User: The target is a DUF2442 domain-containing protein from Saprospiraceae.

Target sequence: MELIWLIKVEYVEDYKLKLFFNDNTIGIVDLRASFHGPIFEPLKEIEYFRKFKLNSWTVEWPNGADFSPEFLHSLAVQNKVELVNK

Starting nanobody: QVQLQESGGGLVQAGGSLRLSCTTSGLTSRIERLSWFRQAPGEEREFVGAIKASDGSTDYADSVKGRFTISRDNAKNTFYLQMNSLKTEDTAVYYCAAVVQDPYDPGVFEMYWGQGTQVTVSS

Co-folded model of the target and the binder:
């Protein structure tokens, strides 16, 4: 079993990030519905959301909020149809 | 783009010390964060510690706190992992990884990895 982590992240629009993983998965995720709990409340403000940075394995925000790489990967896989077009 | 190369690995007895180096080249002024990871055979990669380029602040995994220290030599474009009081469970391949913010698009971050260097701690 191999760890999953982000190797690249790009801001797209609104609350959407394009995520690149070490297993070569690429997907655009919409994080709007994932802001559960007090630590995520600031992210609902778009200007705060845009302050994300890539750390050693995932995206994080100045207040310490983050998402696990596995959770982000599951979202990216569900929504990667656009990149696997025929 | 950034290239990373680890060195300084080897065989050391428990209780001993070893210093790893991560030599960086390319867009090294754009490195925002340098991290050390390790992976033992059959195990998942484990975070060891990191240093922020902006202010030099460091962060360490609990398993290595007080024993390992990360530092930087800007003149040599090199980051170090000083490992003291080594234990057999510290045996692993050690990797450095750098997060780089794109110089033209601040909304883009990319991670680069070194090839790894073996550290073996014998009892």
């Amino acid at each position: 079993m191999e760890l999953i982590w982000l190797i690249k992240v790009e801001y797209v629009e609104d609350y959407k990030l394009k995520l690149f993983f070490n297993d070569n998965t690429i997907g655009i995720v919409d994080l709007r519905a994932s802001f559960h709990g007090p630590i995520f409340e600031p992210l609902k403000e778009i200007e705060y959301f845009r302050k994300f940075k890539l750390n050693s394995w995932t995206v994080e925000w100045p207040n310490g909020a983050d998402f696990s790489p596995e959770f982000l990967h599951s979202l990216a896989v569900q929504n990667k149809v656009e990149l696997v077009n025929k | 783009q950034v290239q990373l190369q680890e060195s300084g690995g080897g065989l050391v007895q428990a209780g001993g010390s070893l210093r790893l180096s991560c030599t960086t080249s390319g867009l090294t002024s754009r490195i925002e964060r340098l991290s050390w990871f390790r992976q033992a055979p059959g195990e998942e990669r484990e975070f060891v510690g990191a240093i922020k380029a902006s202010d030099g602040s460091t962060d360490y995994a609990d398993s290595v706190k007080g024993r390992f220290t990360i530092s930087r030599d800007n003149a040599k474009n090199t980051f170090y992992l000083q490992m003291n009081s080594l234990k057999t469970e510290d045996t692993a391949v050690y990797y450095c990884a750098a997060v780089v913010q794109d110089p033209y698009d601040p909304g883009v971050f990319e991670m680069y990895w070194g090839q790894g260097t073996q550290v073996t701690v014998s009892s």

Every structure and outcome here is a computed prediction, not a laboratory measurement.

The first step is F109Y in the binder's CDR3. Phe109 makes a backbone hydrogen bond with target Val9 and rests against Val9, Phe52, Lys53 and Leu54. What happens?

Model: The modelled interface deteriorates sharply, so the starting design remains the current lead. The variant has no reliable pose. The added hydroxyl may be hard to accommodate in this particular design, but there are no contacts to confirm that.

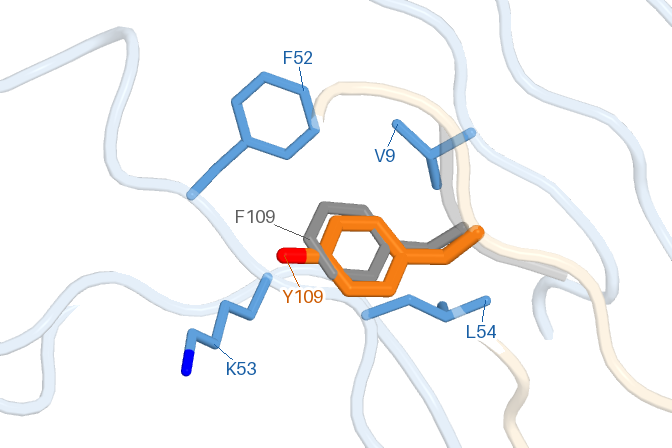
F109Y is shown with the old side chain in gray, the new one in orange, and target Val9, Phe52, Lys53 and Leu54 in blue. Dashes in these pictures mark polar contacts in a single prediction; some don't hold up in repeat predictions, and the text doesn't count them.

User: What about R33N in CDR1? Arg33 lies against target Asn55 and hydrogen-bonds to Ser56.

Model: The modelled interface improves, and this becomes the current lead. Asn33 keeps the bond to target Ser56 while giving up the Asn55 contact, and binder Glu32 now packs against target Lys53. A compact polar side chain probably supplies the bond with less bulk and flexibility than arginine.

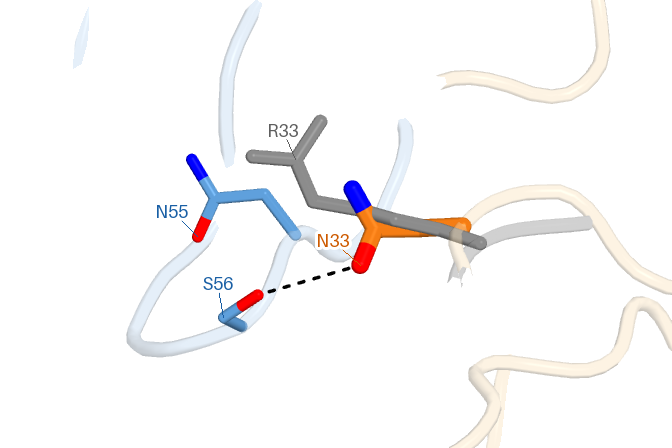
R33N is shown beside target Asn55 and Ser56.

User: In CDR3, Met111 touches target Ile7 and Ser56, and its backbone bonds to that of Ile7. How does M111W fare?

Model: It makes the modelled interface deteriorate badly, and Met111 stays. The nanobody can no longer be placed with confidence. A rigid indole may be too large for a spot where the two backbones run close together.

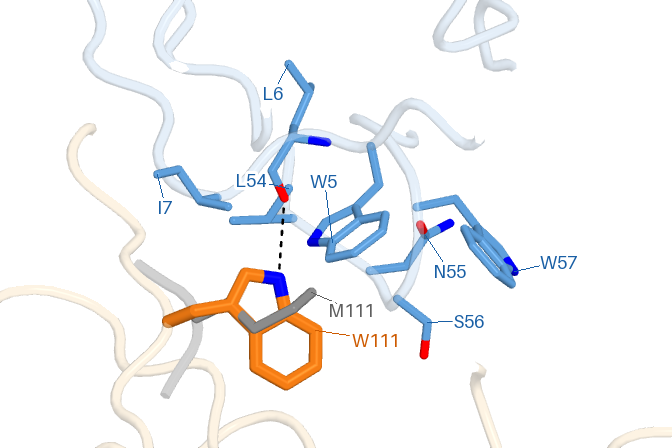
M111W appears among target Trp5 to Ile7 and Leu54 to Trp57.

User: Next is S35T in CDR1. In the current lead, Ser35 only grazes target Ser56.

Model: This replacement improves the modelled interface and is carried forward. Thr35 both hydrogen-bonds to target Ser56 and packs against it, while binder Asn33 moves its bond from Ser56 to the backbone of target Leu54. The extra methyl group likely fills a little space and helps orient the hydroxyl.

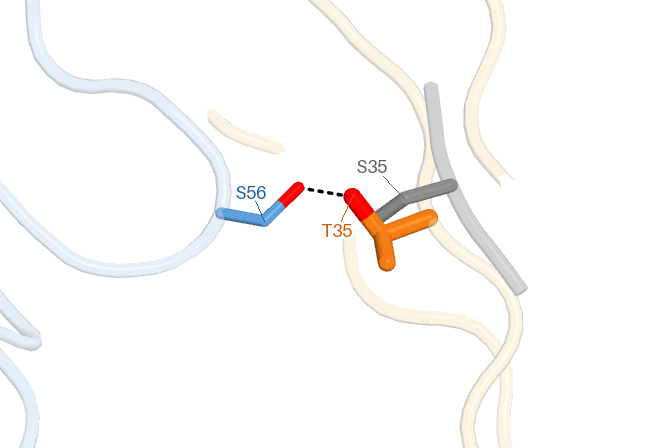
S35T is shown next to target Ser56.

User: One step combines R30L and E32Q in CDR1 with G107L and V108T in CDR3. Arg30 has no lasting target contact, Glu32 forms a salt bridge with target Lys53, Gly107 bonds backbone to backbone with target Tyr11, and Val108 touches target Glu10. What is the result?

Model: The modelled interface improves, and all four join the current lead. Leu30 still has no regular partner, Gln32 hydrogen-bonds to target Lys53, and Thr108 stays against target Glu10. Leu107 keeps the backbone bond and adds packing against target Tyr11, Arg50 and Phe52. Covering that surface is a plausible source of the gain, though this step cannot assign credit to one replacement.

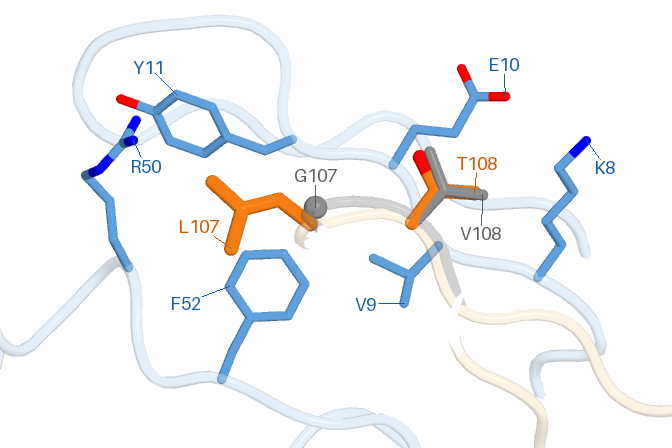
G107L and V108T are shown with target Lys8 to Tyr11, Arg50 and Phe52.

User: What does F109L do? Phe109 now lies against target Phe52, Lys53 and Leu54, with its backbone bonded to Val9.

Model: The modelled interface deteriorates steeply, so Phe109 is kept. Leu109 retains those contacts and also packs against target Val9. Elsewhere, binder Thr35 loses its bond to target Ser56, and binder Phe37 and Met111 lose contact with target Trp57 and Trp5, respectively. A branched side chain may seat the nanobody differently than a flat ring does.

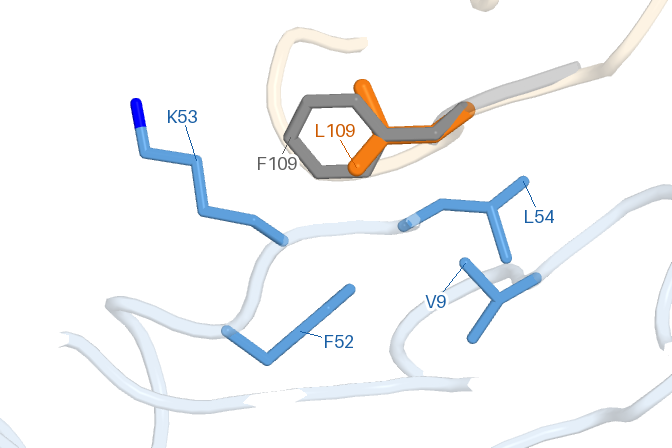
F109L is shown with target Val9, Phe52, Lys53 and Leu54.

User: Suppose N33R, T35S, L107G and T108V come together. Asn33 bonds to the target's Leu54 backbone and Thr35 to its Ser56, while Leu107 covers target Tyr11, Arg50 and Phe52, and Thr108 touches target Glu10.

Model: The modelled interface deteriorates severely, and none is adopted. No dependable pose emerges. All four restore starting residues, which probably removes support from CDR1 and CDR3 at once, but their separate shares are unknown.

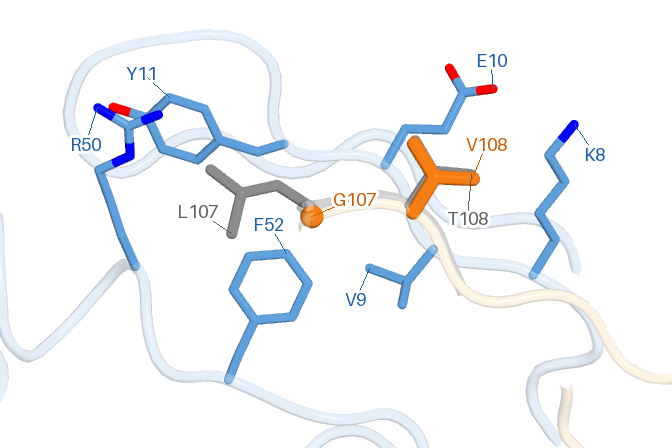
L107G and T108V appear beside target Lys8 to Tyr11, Arg50 and Phe52.

User: And E110D in CDR3? Glu110 lies along target Lys8 and forms a salt bridge with it.

Model: Here the modelled interface deteriorates, and Glu110 stays. Asp110 keeps both the packing and the salt bridge, so the contacts do not explain the loss. Glutamate's longer reach may allow a more comfortable geometry.

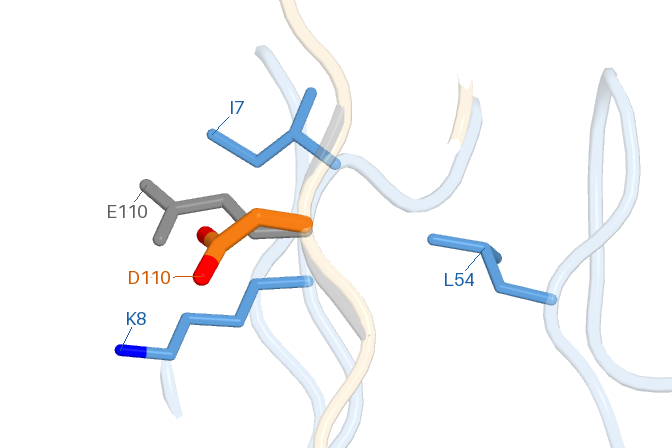
E110D is shown with target Ile7, Lys8 and Leu54.

User: How about F109Q, replacing the ring that meets target Phe52, Lys53 and Leu54?

Model: With glutamine the modelled interface deteriorates, though less than with leucine, and the current lead stands. Gln109 keeps the backbone bond to target Val9, touches Val9 and Leu54, and hydrogen-bonds to the target backbone at Phe52 and Leu54. Binder Gln32 also gains a bond to that Leu54 backbone, but Thr35 loses its bond to target Ser56 and Met111 leaves target Trp5. The new polar bonds may partly compensate for the missing ring.

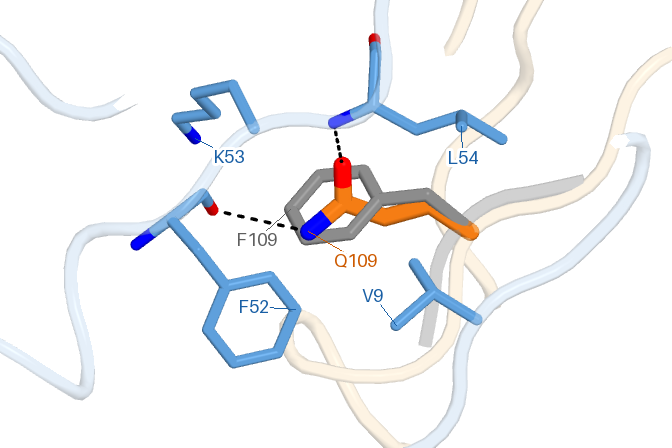
F109Q appears among target Val9, Phe52, Lys53 and Leu54.

User: F109Y comes up again, now on the current lead, where Phe109 rests on target Phe52, Lys53 and Leu54. What happens this time?

Model: The modelled interface is essentially unchanged, and Phe109 is retained. Tyr109 preserves those contacts and the backbone bond, and also packs against target Val9. The ring seems to do the work, with the hydroxyl finding no partner. Since this replacement costs the starting design so much, tolerance for it probably depends on the surrounding interface.

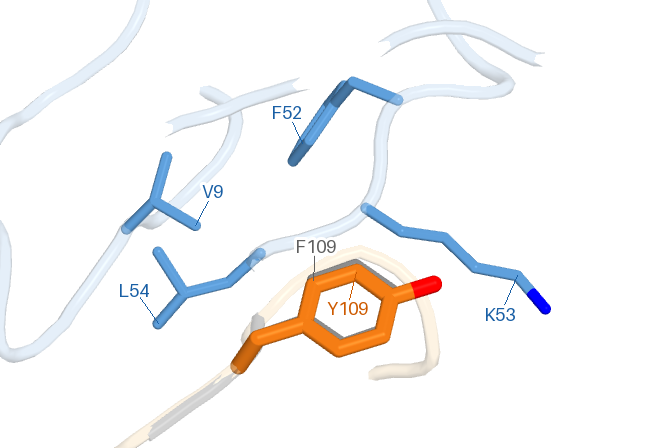
F109Y is shown against target Val9, Phe52, Lys53 and Leu54.

User: Asn33 hydrogen-bonds to the backbone of target Leu54. What follows from N33Y?

Model: A large deterioration of the modelled interface follows, so Asn33 stays. Tyr33 leans on target Asn55 and bonds to target Glu60, but the Leu54 bond is gone. These new contacts apparently cannot substitute for a short amide reaching the target backbone.

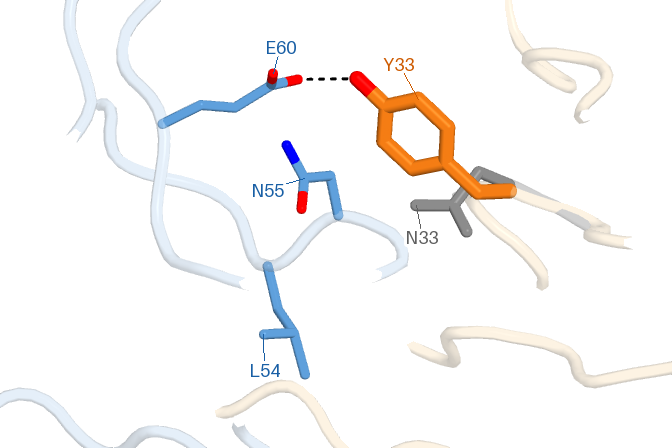
N33Y is shown with target Leu54, Asn55 and Glu60.

User: Consider T35D, A50V, V99R and F109M together. Thr35 bonds to target Ser56, which Ala50 in CDR2 just brushes. Val99 in CDR3 touches target Leu54, and Phe109 covers target Phe52 to Leu54.

Model: The modelled interface deteriorates greatly, and the set is dropped. Asp35 hardly reaches target Ser56, Val50 has no consistent contact, and Arg99 only skims target Lys53 and Leu54, while Met109 keeps the ring's partners. Binder Asn33 loses its bond, Met111 trades packing on target Trp5 and Ile7 for Leu54, and binder Phe37 and Trp113 gain contact with target Ser56. Two new charges in closely packed positions could be responsible, but no replacement is isolated.

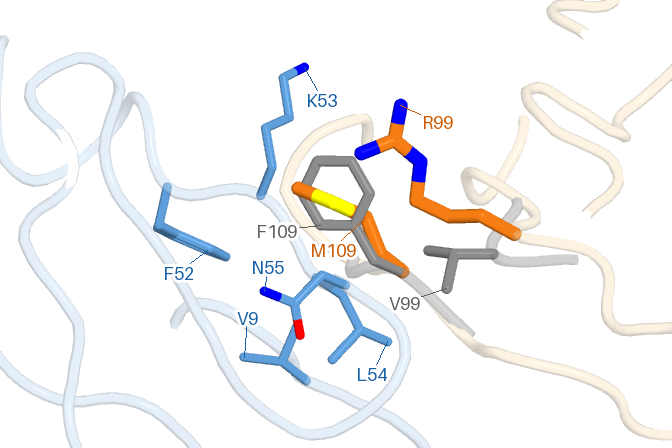
F109M and V99R appear with target Val9 and Phe52 to Asn55.

User: What about L107K? Leu107 packs against target Tyr11, Arg50 and Phe52, with a backbone bond to Tyr11.

Model: The modelled interface deteriorates markedly, leaving Leu107 in place. Lys107 keeps the backbone bond and still touches target Tyr11 and Arg50, but loses Phe52 and brings a positive charge close to Arg50. Binder Met111 also parts from target Trp5. Charge repulsion and poorer hydrophobic packing are the likely causes.

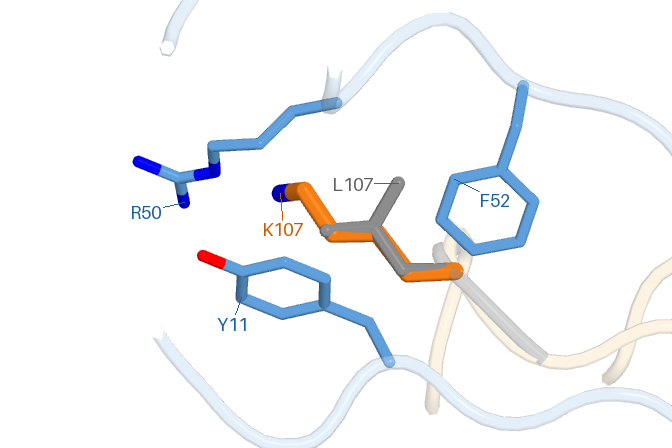
L107K is shown beside target Tyr11, Arg50 and Phe52.

User: How does N33V fare, replacing the amide that bonds to the target's Leu54 backbone?

Model: Valine makes the modelled interface deteriorate sharply, and Asn33 is kept. The prediction settles on no trustworthy arrangement. Valine's side chain cannot hydrogen-bond, and its branching may also crowd this spot.

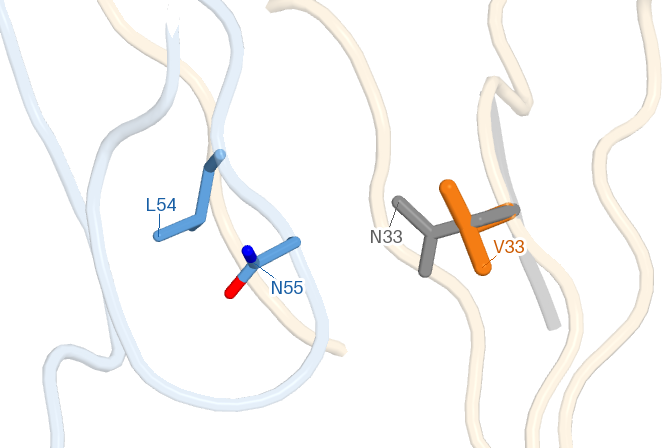
N33V is laid onto the earlier design's pose, near target Leu54 and Asn55.

User: Gln32 hydrogen-bonds to target Lys53. What does Q32E change?

Model: The modelled interface holds about level, so Gln32 remains. Glu32 packs against target Lys53 and forms a salt bridge with it. Either polar partner seems to suit that lysine, which suggests that E32Q is not the main source of the earlier combined gain.

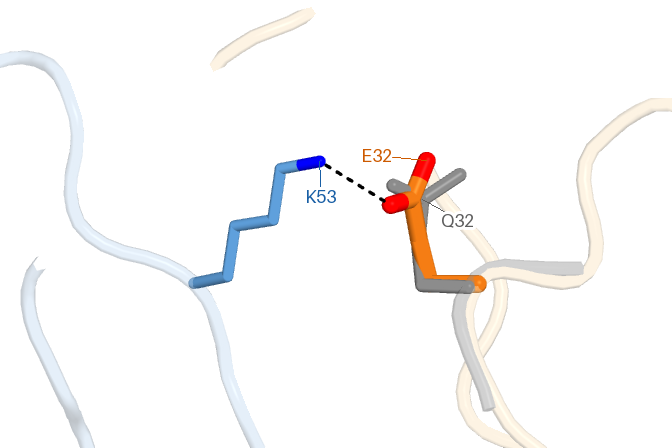
Q32E is shown next to target Lys53.

User: And T35L? Thr35 both touches target Ser56 and hydrogen-bonds to it.

Model: The modelled interface deteriorates heavily, and Thr35 stays. Leu35 touches target Ser56 but cannot make the bond. Binder Glu110 loses its salt bridge to target Lys8, and binder Phe37 and Met111 lose target Trp57 and Trp5, respectively. The larger side chain may push the surfaces out of alignment.

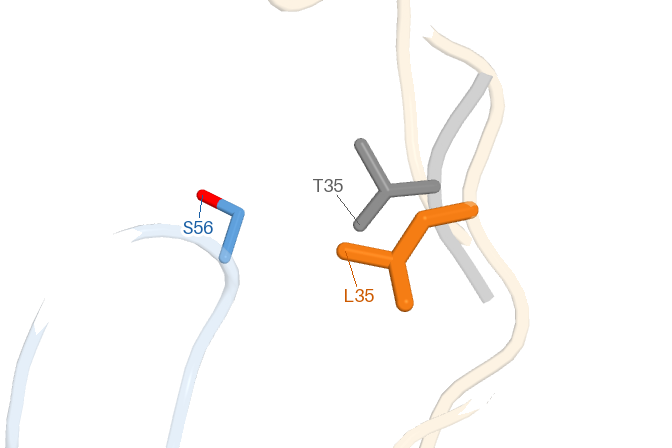
T35L appears beside target Ser56.

User: Another step joins A50Y and K52L in CDR2 with T108L and E110D in CDR3. Ala50 brushes target Ser56, Thr108 touches target Glu10, and binder Lys52 and Glu110 form salt bridges with target Glu60 and Lys8, respectively. What happens?

Model: Together they make the modelled interface deteriorate severely, and the current lead stands. There is no reliable pose to inspect. E110D is unfavorable alone, and losing the Lys52 charge or adding bulk at binder position 50 might compound that, but the effects cannot be separated.

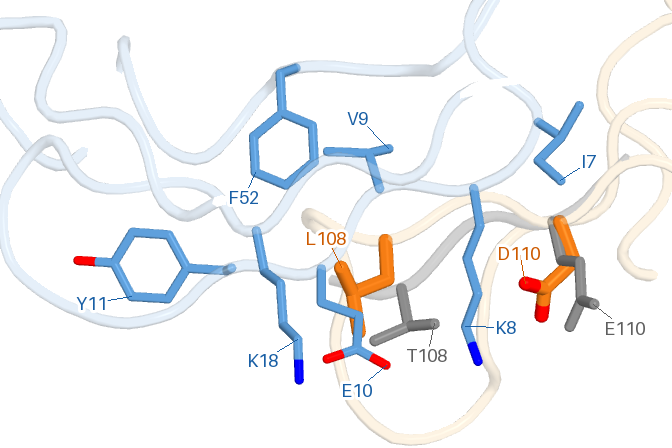
T108L and E110D are laid onto the earlier design's pose, with target Ile7 to Tyr11, Lys18 and Phe52.

User: What if N33G removes the side chain that bonds to the target's Leu54 backbone?

Model: The modelled interface deteriorates, though less than with tyrosine or valine, and Asn33 remains. Glycine makes no sustained target contact, and binder Thr35 loses its bond to target Ser56. An empty space here seems to cost less than an ill-fitting side chain.

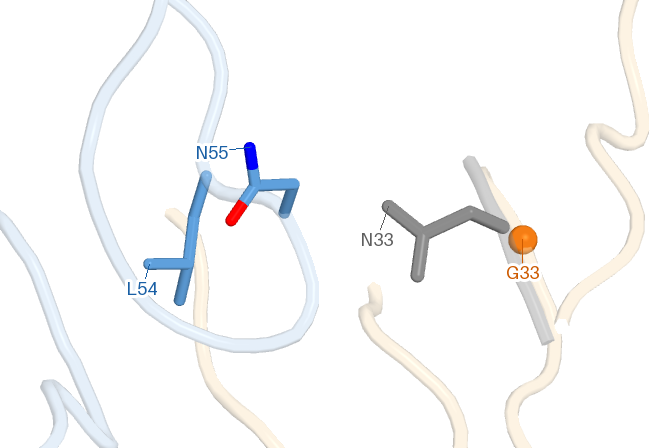
N33G is shown with target Leu54 and Asn55.

User: Val99 rests against target Leu54. How does V99N do?

Model: The modelled interface deteriorates a great deal, so Val99 is kept. Asn99 still touches target Leu54 and adds a bond to the backbone of target Asn55, while binder Met111 loses target Trp5. The new bond probably does not repay the cost of stripping water from an amide beside a leucine.

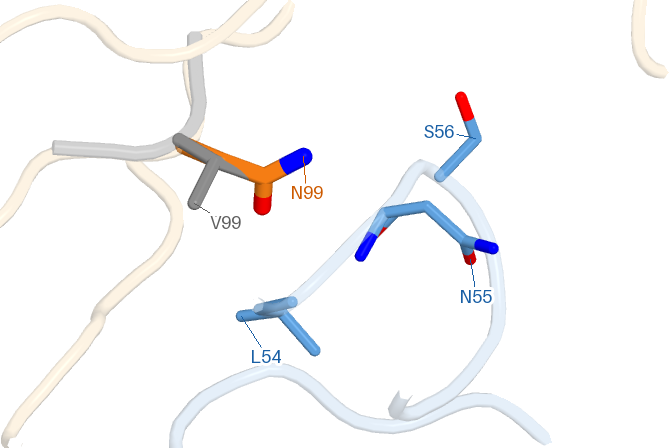
V99N appears with target Leu54, Asn55 and Ser56.

User: Which design is best overall, and what does this target want from a binder?

Model: The best carries R30L, E32Q, R33N, S35T, G107L and V108T, and its modelled interface is confidently predicted and greatly improved over the start.

Final nanobody: QVQLQESGGGLVQAGGSLRLSCTTSGLTSLIQNLTWFRQAPGEEREFVGAIKASDGSTDYADSVKGRFTISRDNAKNTFYLQMNSLKTEDTAVYYCAAVVQDPYDPLTFEMYWGQGTQVTVSS

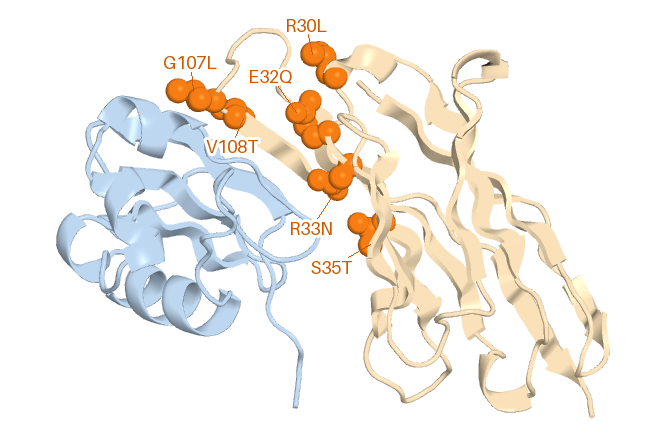
The whole final complex is shown with the target in pale blue, the binder in pale orange, and side chains that differ from the start as orange spheres.

The predictions favor a CDR3 whose backbone at positions 107, 109 and 111 pairs with target Tyr11, Val9 and Ile7. Along that stretch they favor leucine at 107, an aromatic ring at 109, most dependably phenylalanine, glutamate at 110 for target Lys8, and flexible methionine at 111. Nearby, nonpolar Val99 suits target Leu54.

In CDR1 they favor compact polar side chains: asparagine at 33 for the target's Leu54 backbone and threonine at 35 for its Ser56, with either glutamine or glutamate at 32 facing its Lys53. Binder Lys52 pairs with target Glu60, and framework Phe37, Arg45, Phe47 and Trp113 cover target Trp5 and Trp57.

They disfavor bulky replacements at binder positions 33, 35 and 111, loss of the hydrogen-bonding group at 33 or 35, a polar residue at 99, a nonaromatic one at 109, a shorter acid at 110, and positive charge at 107 beside target Arg50.